# Fitting a helical minibinder to a small secreted Penicillium protein

How does a helix grip a surface that is partly greasy and partly polar? The site on this target, a small secreted protein from Penicillium, mixes aromatic rings with serines, threonine and glycines along its strands and loops. A binder must cover the rings while providing for any polar groups it takes away from water.

The target sequence is: MQISQLLLATGLFASSIFAAPIANSDWTIRDMKRVCNSENTSCTWTFGIDSGSGITDCTYVVEADDASHADGGLSKCGEYSVSSGWSGQFDPTNGFTTFSVVNDETRQQIWPGYEDSQLVSGEVVKPDQSYPPTALP

The starting binder, a 77-residue minibinder, is: SRLEELLERLREKSEELDRLFEEYYEAVEEYRRLEREAPGNLEESEAELERMKQDIFRVHMQVMDIIYEIEAVLASQ

Co-folded model of the target and the binder:
Amino acid sequence: MQISQLLLATGLFASSIFAAPIANSDWTIRDMKRVCNSENTSCTWTFGIDSGSGITDCTYVVEADDASHADGGLSKCGEYSVSSGWSGQFDPTNGFTTFSVVNDETRQQIWPGYEDSQLVSGEVVKPDQSYPPTALP
Amino acid sequence: SRLEELLERLREKSEELDRLFEEYYEAVEEYRRLEREAPGNLEESEAELERMKQDIFRVHMQVMDIIYEIEAVLASQ
């Protein structure tokens, strides 16, 4: 009786500890594409967020003068919070856009990055890019 | 204060980003030397430049995230 109760309690804790290794499997940003209007006042980013538990489709819109070189604000895509920034410090003629993609439930994050030259003609970026997630504090 | 803490983090991360750019520019110069001297052996240098770009992307957005957080704190005052 008492041994069985101890085994049940120990078994519950052991079962929780023995959950399969939580691989911090890389998240993959699938089919990234940016399409800007002719005035470059609106750029629409479309991509899938694949953290291994399914793909969340995201449409992320940046509206600004010179929108392809602008910082984007915080937006929600399903369980993810997404924001972006552009920098020409690397090369003013071929800058890059970096995203922050946060899973609001698990508190994990990646920082996908794309150079302007990867986004020309609004074509889908290939190959898809993968990133190891980092736990937030 | 929260704002003072964020400003210190911003300074530290901005300095880290500057160092990463400096290291990257130096690595590009080394790549250029290899192009001249050993063009059949560029694969490792190309991989290193790509890893350095990924580090730059990560730290760049960490800087942007701090800036956004500062803006939110200021807006709540």

Every structure here is predicted, and every change in binding is a computer's assessment of that structure rather than a measurement. Each trial makes one substitution in the baseline, the best design so far.

## The middle of the second helix

The binder's Phe57 rests against the target's Phe96 and Gly113, so can the smaller valine of F57V do its job? Predicted affinity falls. The model cannot place this variant reliably, so there are no new contacts to read, but valine is probably too short to span the space the ring fills.

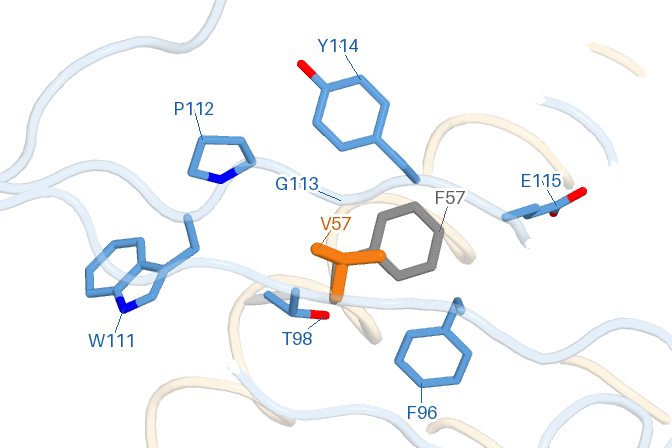
F57V near the target's Phe96, Trp111 and Gly113, with the old side chain gray, the new one orange and target residues blue. The close-ups each come from a single predicted structure, whose polar contacts are dashed; some don't hold up in repeat predictions, and the text doesn't count them.

What happens with K53Y, which replaces a lysine that lies against the target's Phe90 and forms a salt bridge with its Glu115? The calculation disfavors it, and the binder's position becomes uncertain. Tyrosine could in principle meet Phe90, but it gives up both the charge and the flexibility of lysine.

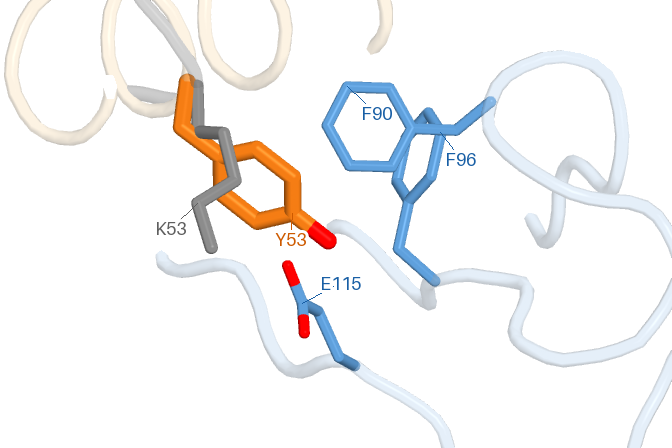
K53Y with the target's Phe90, Phe96 and Glu115.

The binder's His60 sits over the target's Gly85, Ser87 and Phe96 and hydrogen-bonds to Thr98. Can methionine stand in, as H60M? The modelled interaction gets weaker. No dependable arrangement emerges, perhaps because methionine is a poor partner for the threonine hydroxyl.

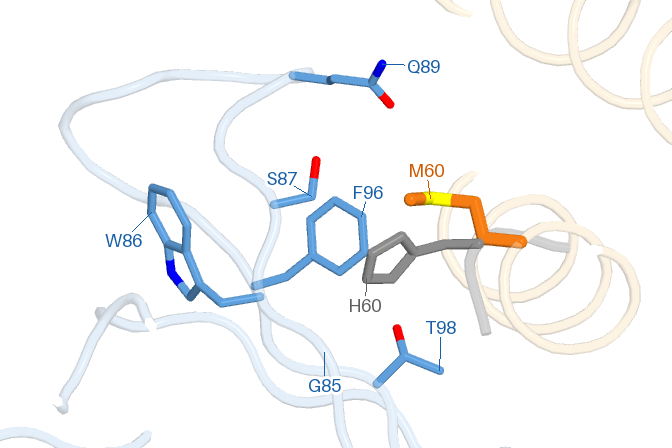
H60M among the target's Gly85, Ser87, Phe96 and Thr98.

How about F57E, putting an acid where the ring meets the target's Phe96 and Gly113? This is computed to be unfavorable, with no trustworthy complex to inspect. A carboxylate is costly to strip of water and offers an aromatic neighborhood little in return.

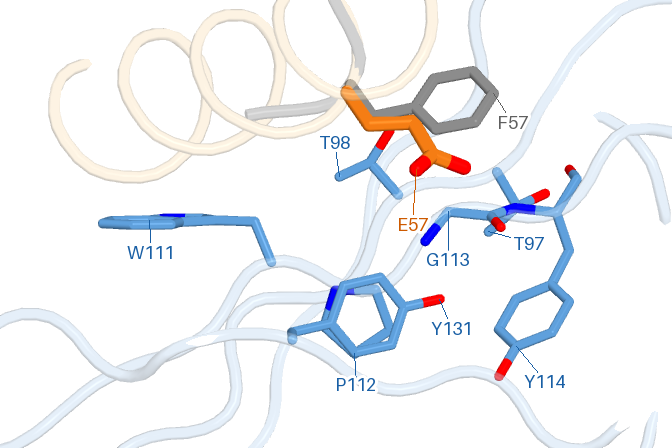
F57E beside the target's Thr98, Trp111 and Gly113.

Would leucine, in H60L, suit the spot where histidine covers the target's Phe96 and bonds to Thr98? It is predicted to diminish binding, and the docking is again unresolved. Like methionine, leucine supplies nonpolar bulk without the flat ring or its hydrogen-bonding nitrogens.

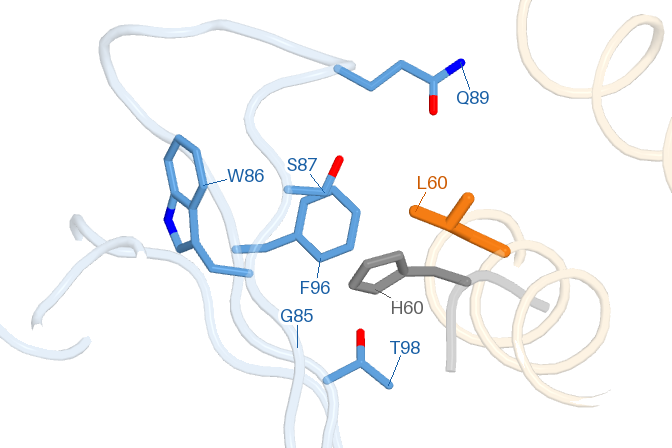
H60L with the target's Ser87, Phe96 and Thr98.

What if K53D reverses the charge on the lysine that touches the target's Phe90 and pairs with Glu115? Predicted affinity drops, and the model finds no convincing fit. Aspartate is short and would plausibly repel Glu115. The starting design remains the baseline.

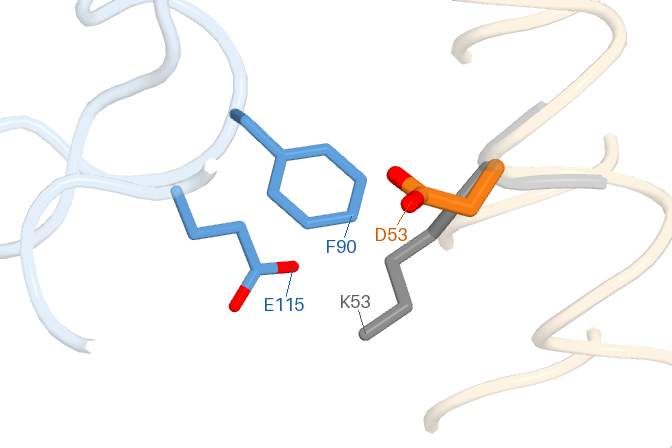
K53D with the target's Phe90 and Glu115.

## Along the strands toward the Gly72 loop

The binder's Arg58 leans on the target's Trp111; does R58H alter anything? The computed interaction is essentially unchanged, so arginine stays. Histidine also touches Trp111, while the binder's Tyr25 picks up the target's Phe90 and its Phe57 picks up Thr98. Either flat, nitrogen-bearing group seems acceptable beside the tryptophan.

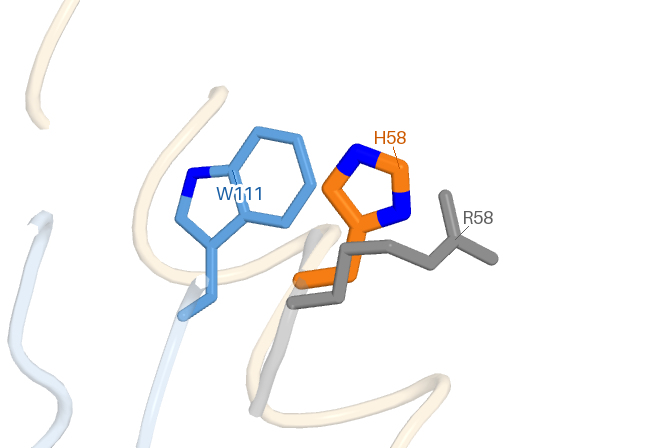
R58H next to the target's Trp111.

The binder's Tyr68 touches the target's Ser83 and hydrogen-bonds to the backbone of Gly72 and Ser84. What does Y68R do? Predicted affinity rises sharply, and this variant becomes the baseline. Arginine keeps the backbone bonds and drops the Ser83 contact as the binder shifts. Its Asp18 now hydrogen-bonds to the target's Gln89, and Phe57 and His60 both press against Thr98. A flexible side chain rich in hydrogen-bond donors may satisfy the backbone while letting the whole binder settle better than a rigid tyrosine allows.

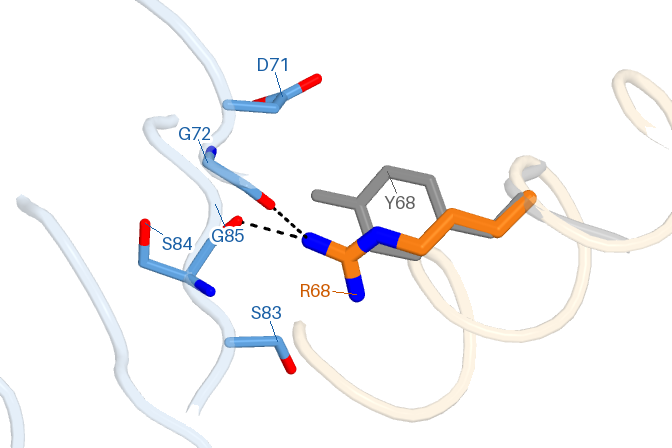
Y68R with the target's Asp71, Gly72, Ser83 and Ser84.

## The first helix and the Phe90 loop

Tyr24 of the binder touches the target's Phe90 in the starting design but has no consistent partner in this baseline. How does Y24L fare? The calculation favors it, and it is carried forward. Leucine nestles against the target's Leu12 and Phe90, suggesting that a compact nonpolar side chain fits here more readily than a long ring tipped with a hydroxyl.

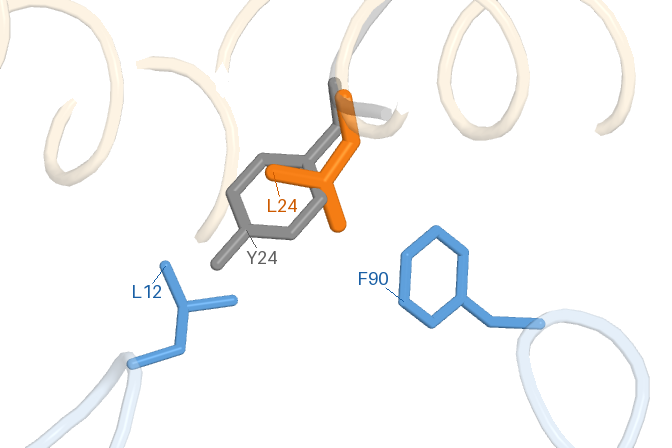
Y24L with the target's Leu12 and Phe90.

Does the same reasoning extend to F21I, where the binder's ring contacts the target's Gln89, Phe90 and Phe96? The modelled interaction weakens. Isoleucine retains Gln89 and Phe90 but loses Phe96, and the binder moves, with its Tyr25 now hydrogen-bonding to the Phe90 backbone. The phenylalanine's reach apparently counts for more than that new bond, and it stays.

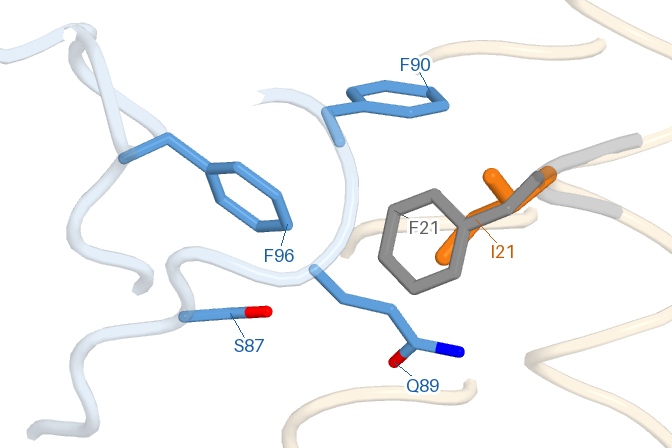
F21I among the target's Gln89, Phe90 and Phe96.

## The second helix, from strands to edge

The binder's Met61 lies across the target's Ser84, Thr98, Phe99 and Trp111. What follows when M61G removes the side chain altogether? Predicted affinity hardly moves, and methionine is retained. Glycine only grazes Thr98 and Trp111, but the binder's Gln62 reaches Trp111, Met64 meets Gly85, and Lys53 regains its salt bridge to Glu115. Meanwhile His60 loses the target's Trp86 and Arg68 loses its bond to Gly72. The gains and losses seem to cancel.

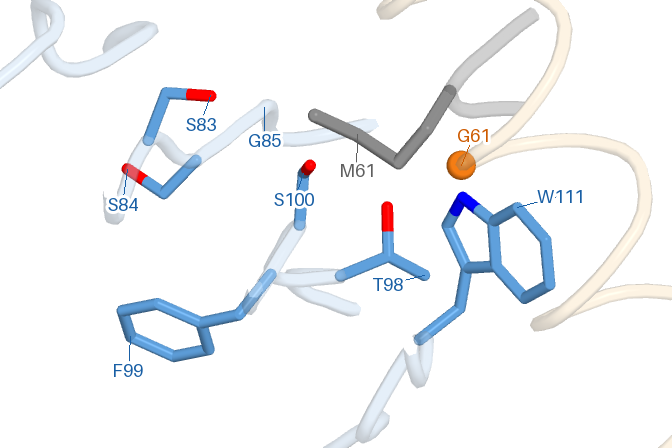
M61G with the target's Ser84, Thr98, Phe99 and Trp111.

Does E46D matter, shortening a binder glutamate that just brushes the target's Ile17? The calculation is indifferent, and the baseline stands. Aspartate hydrogen-bonds to the target's Ser16 and touches Phe18, while the binder's Leu24 meets Phe13 and Lys53 bonds to the Ala14 backbone. These extra contacts bring no predicted benefit, possibly because exposed bonds merely replace those made with water.

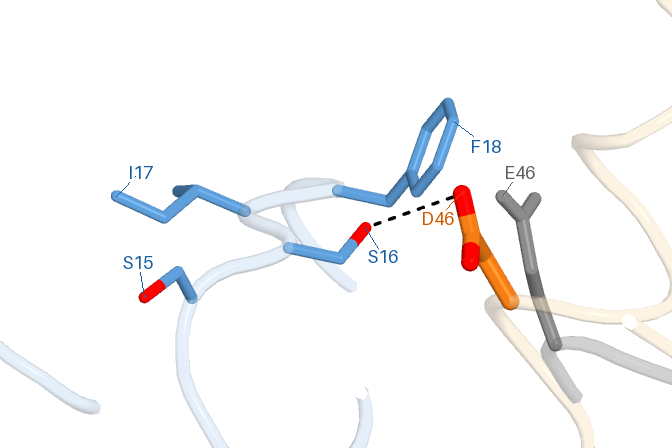
E46D near the target's Ser16, Ile17 and Phe18.

The binder's His60 now covers the target's Gly85, Trp86, Ser87, Phe96 and Thr98, still hydrogen-bonding to Thr98. How does H60L behave in this setting? Predicted affinity falls steeply, and no reliable placement survives. The histidine's combination of shape and polarity appears central to this interface too.

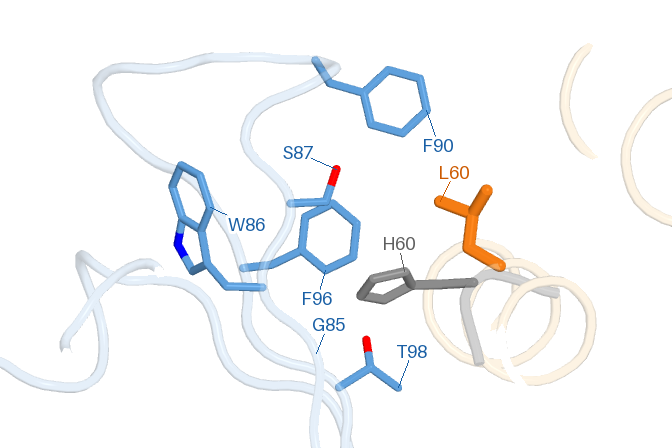
H60L with the target's Gly85, Trp86, Ser87, Phe96 and Thr98.

## Around Phe90 and Trp111

What comes of Y25K, replacing a binder tyrosine that rests on the target's Met1 and Ile3? It is predicted to boost binding and joins the baseline. Lysine lies against the target's Phe90 instead. Its methylene chain may cover the ring while its charged tip stays in water.

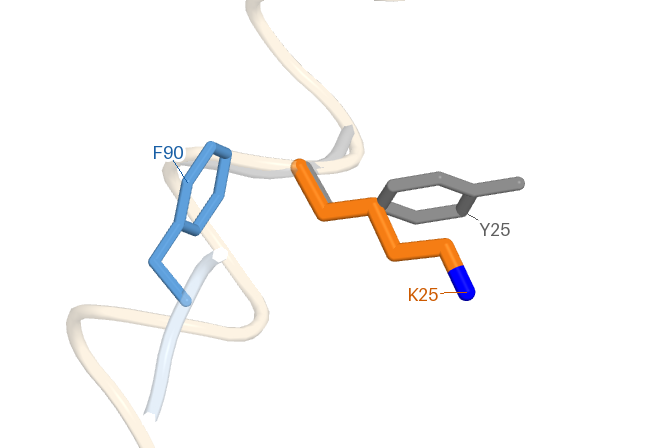
Y25K beside the target's Phe90.

The binder's Phe57 now contacts the target's Phe96, Thr98, Trp111 and Gly113. Is there room for the arginine of F57R? The modelled interaction holds about level, so phenylalanine remains. Arginine gives up Phe96 and Gly113, but touches Phe13, Thr98, Trp111 and Tyr131 and hydrogen-bonds to the backbone of Phe13 and Trp111. Its length and flat, positive head probably provide compensation that valine and glutamate, tried on the starting design, cannot.

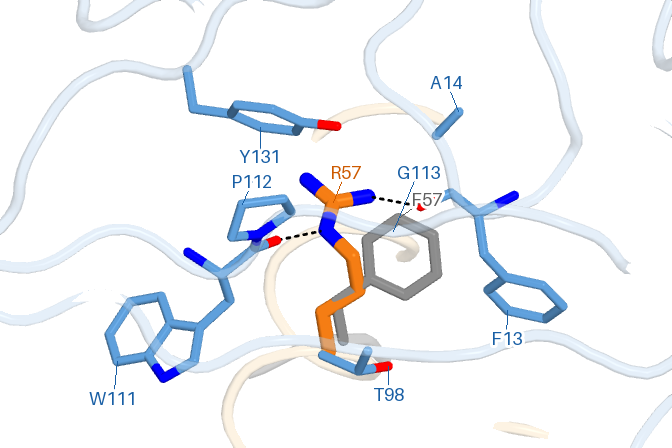
F57R among the target's Phe13, Thr98, Trp111 and Tyr131.

With the binder's Arg58 still against the target's Trp111, what does the aromatic ring of R58Y offer? It is computed to be strongly unfavorable. Tyrosine touches Trp111 just as arginine and histidine do, so the contacts do not explain the difference.

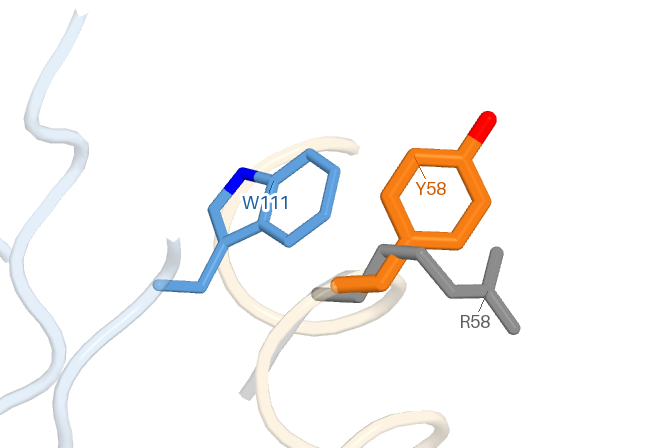
R58Y next to the target's Trp111.

Does M61G play out differently in this baseline, where the methionine meets the target's Ser84, Thr98 and Trp111? Once more the predicted affinity is about the same, and the substitution is not kept. The binder shifts, leaving glycine in faint contact with Thr98 and Trp111. The same trade recurs: the binder's Lys53, Gln62 and Met64 gain partners, while His60 loses the target's Trp86 and Arg68 loses Gly72. Neighbors can evidently make up for the methionine in the model.

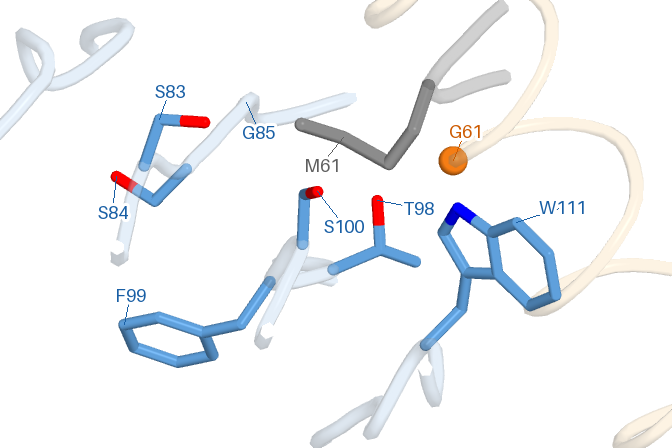
M61G with the target's Ser84, Gly85, Thr98 and Trp111.

The binder's Lys25 lies on the target's Phe90, so how does K25F, pairing ring with ring, compare? The calculation disfavors it. Phenylalanine touches Phe90 too, so the contact alone is no explanation. Since lysine also outranks tyrosine here, this position may prefer flexibility or charge to aromatic bulk.

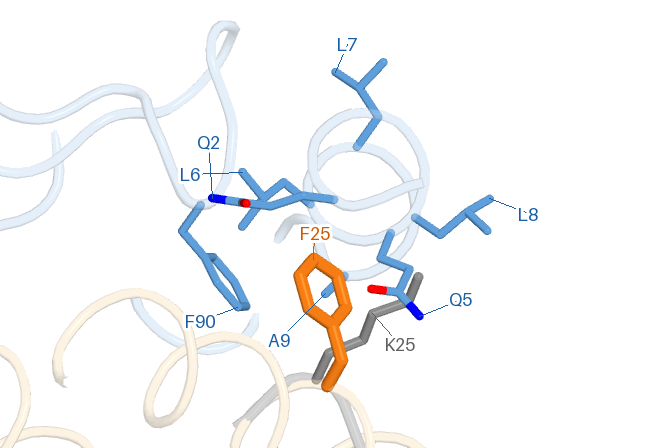
K25F with the target's Leu6, Leu7 and Phe90.

## The edge of the interface

What about E46N, removing the charge from a binder glutamate that now has no lasting contact with the target? The computed interaction stays much the same, and the baseline is unchanged. The binder shifts, but asparagine finds no regular partner either, as would suit a position on the fringe.

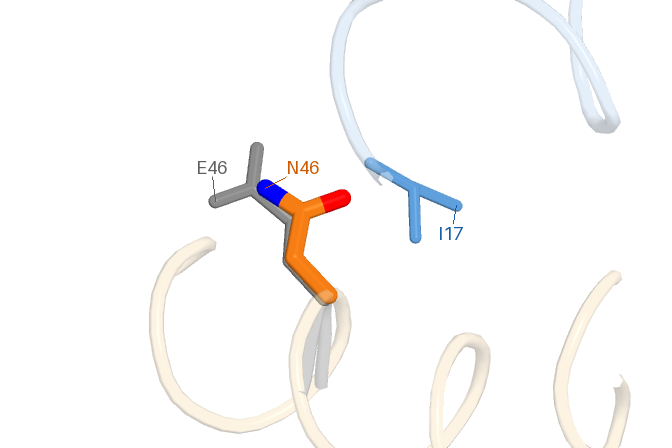
E46N near the target's Ile17.

## The resulting complex

The best design carries Y68R, Y24L and Y25K. The calculation strongly favors it over the start, and its interface is predicted with confidence.

Its sequence is: SRLEELLERLREKSEELDRLFEELKEAVEEYRRLEREAPGNLEESEAELERMKQDIFRVHMQVMDIIREIEAVLASQ

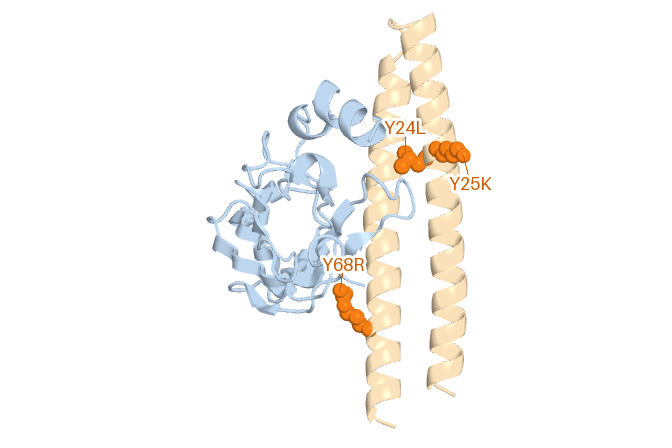
The whole final complex, with the target pale blue, the binder pale orange and the side chains that differ from the start as orange spheres.

## What this target wants

Over the strands, the predictions favor a flat, hydrogen-bonding histidine at binder position 60, paired with the target's Thr98; methionine and leucine are disfavored. Position 57 calls for a large side chain that reaches Thr98 and Trp111, either phenylalanine or arginine, with valine and glutamate best avoided. At position 68, arginine directed at the target's Gly72 and Ser84 backbone gives the largest computed gain.

Around the target's Phe90, the predictions favor a varied set of binder side chains: phenylalanine at 21, long enough to reach Phe96 as well, compact leucine at 24, and lysine rather than an aromatic at 25. Lysine is also preferred to tyrosine or aspartate at 53, although its salt bridge comes and goes and it ends up against the target's Leu7 and Phe13.

Beside the target's Trp111, binder position 58 accepts arginine or histidine, while tyrosine is predicted to be costly. Position 61 tolerates glycine, and position 46 tolerates aspartate or asparagine, without computed gain. Above all, the predictions warn against adding an aromatic ring simply because the target presents one.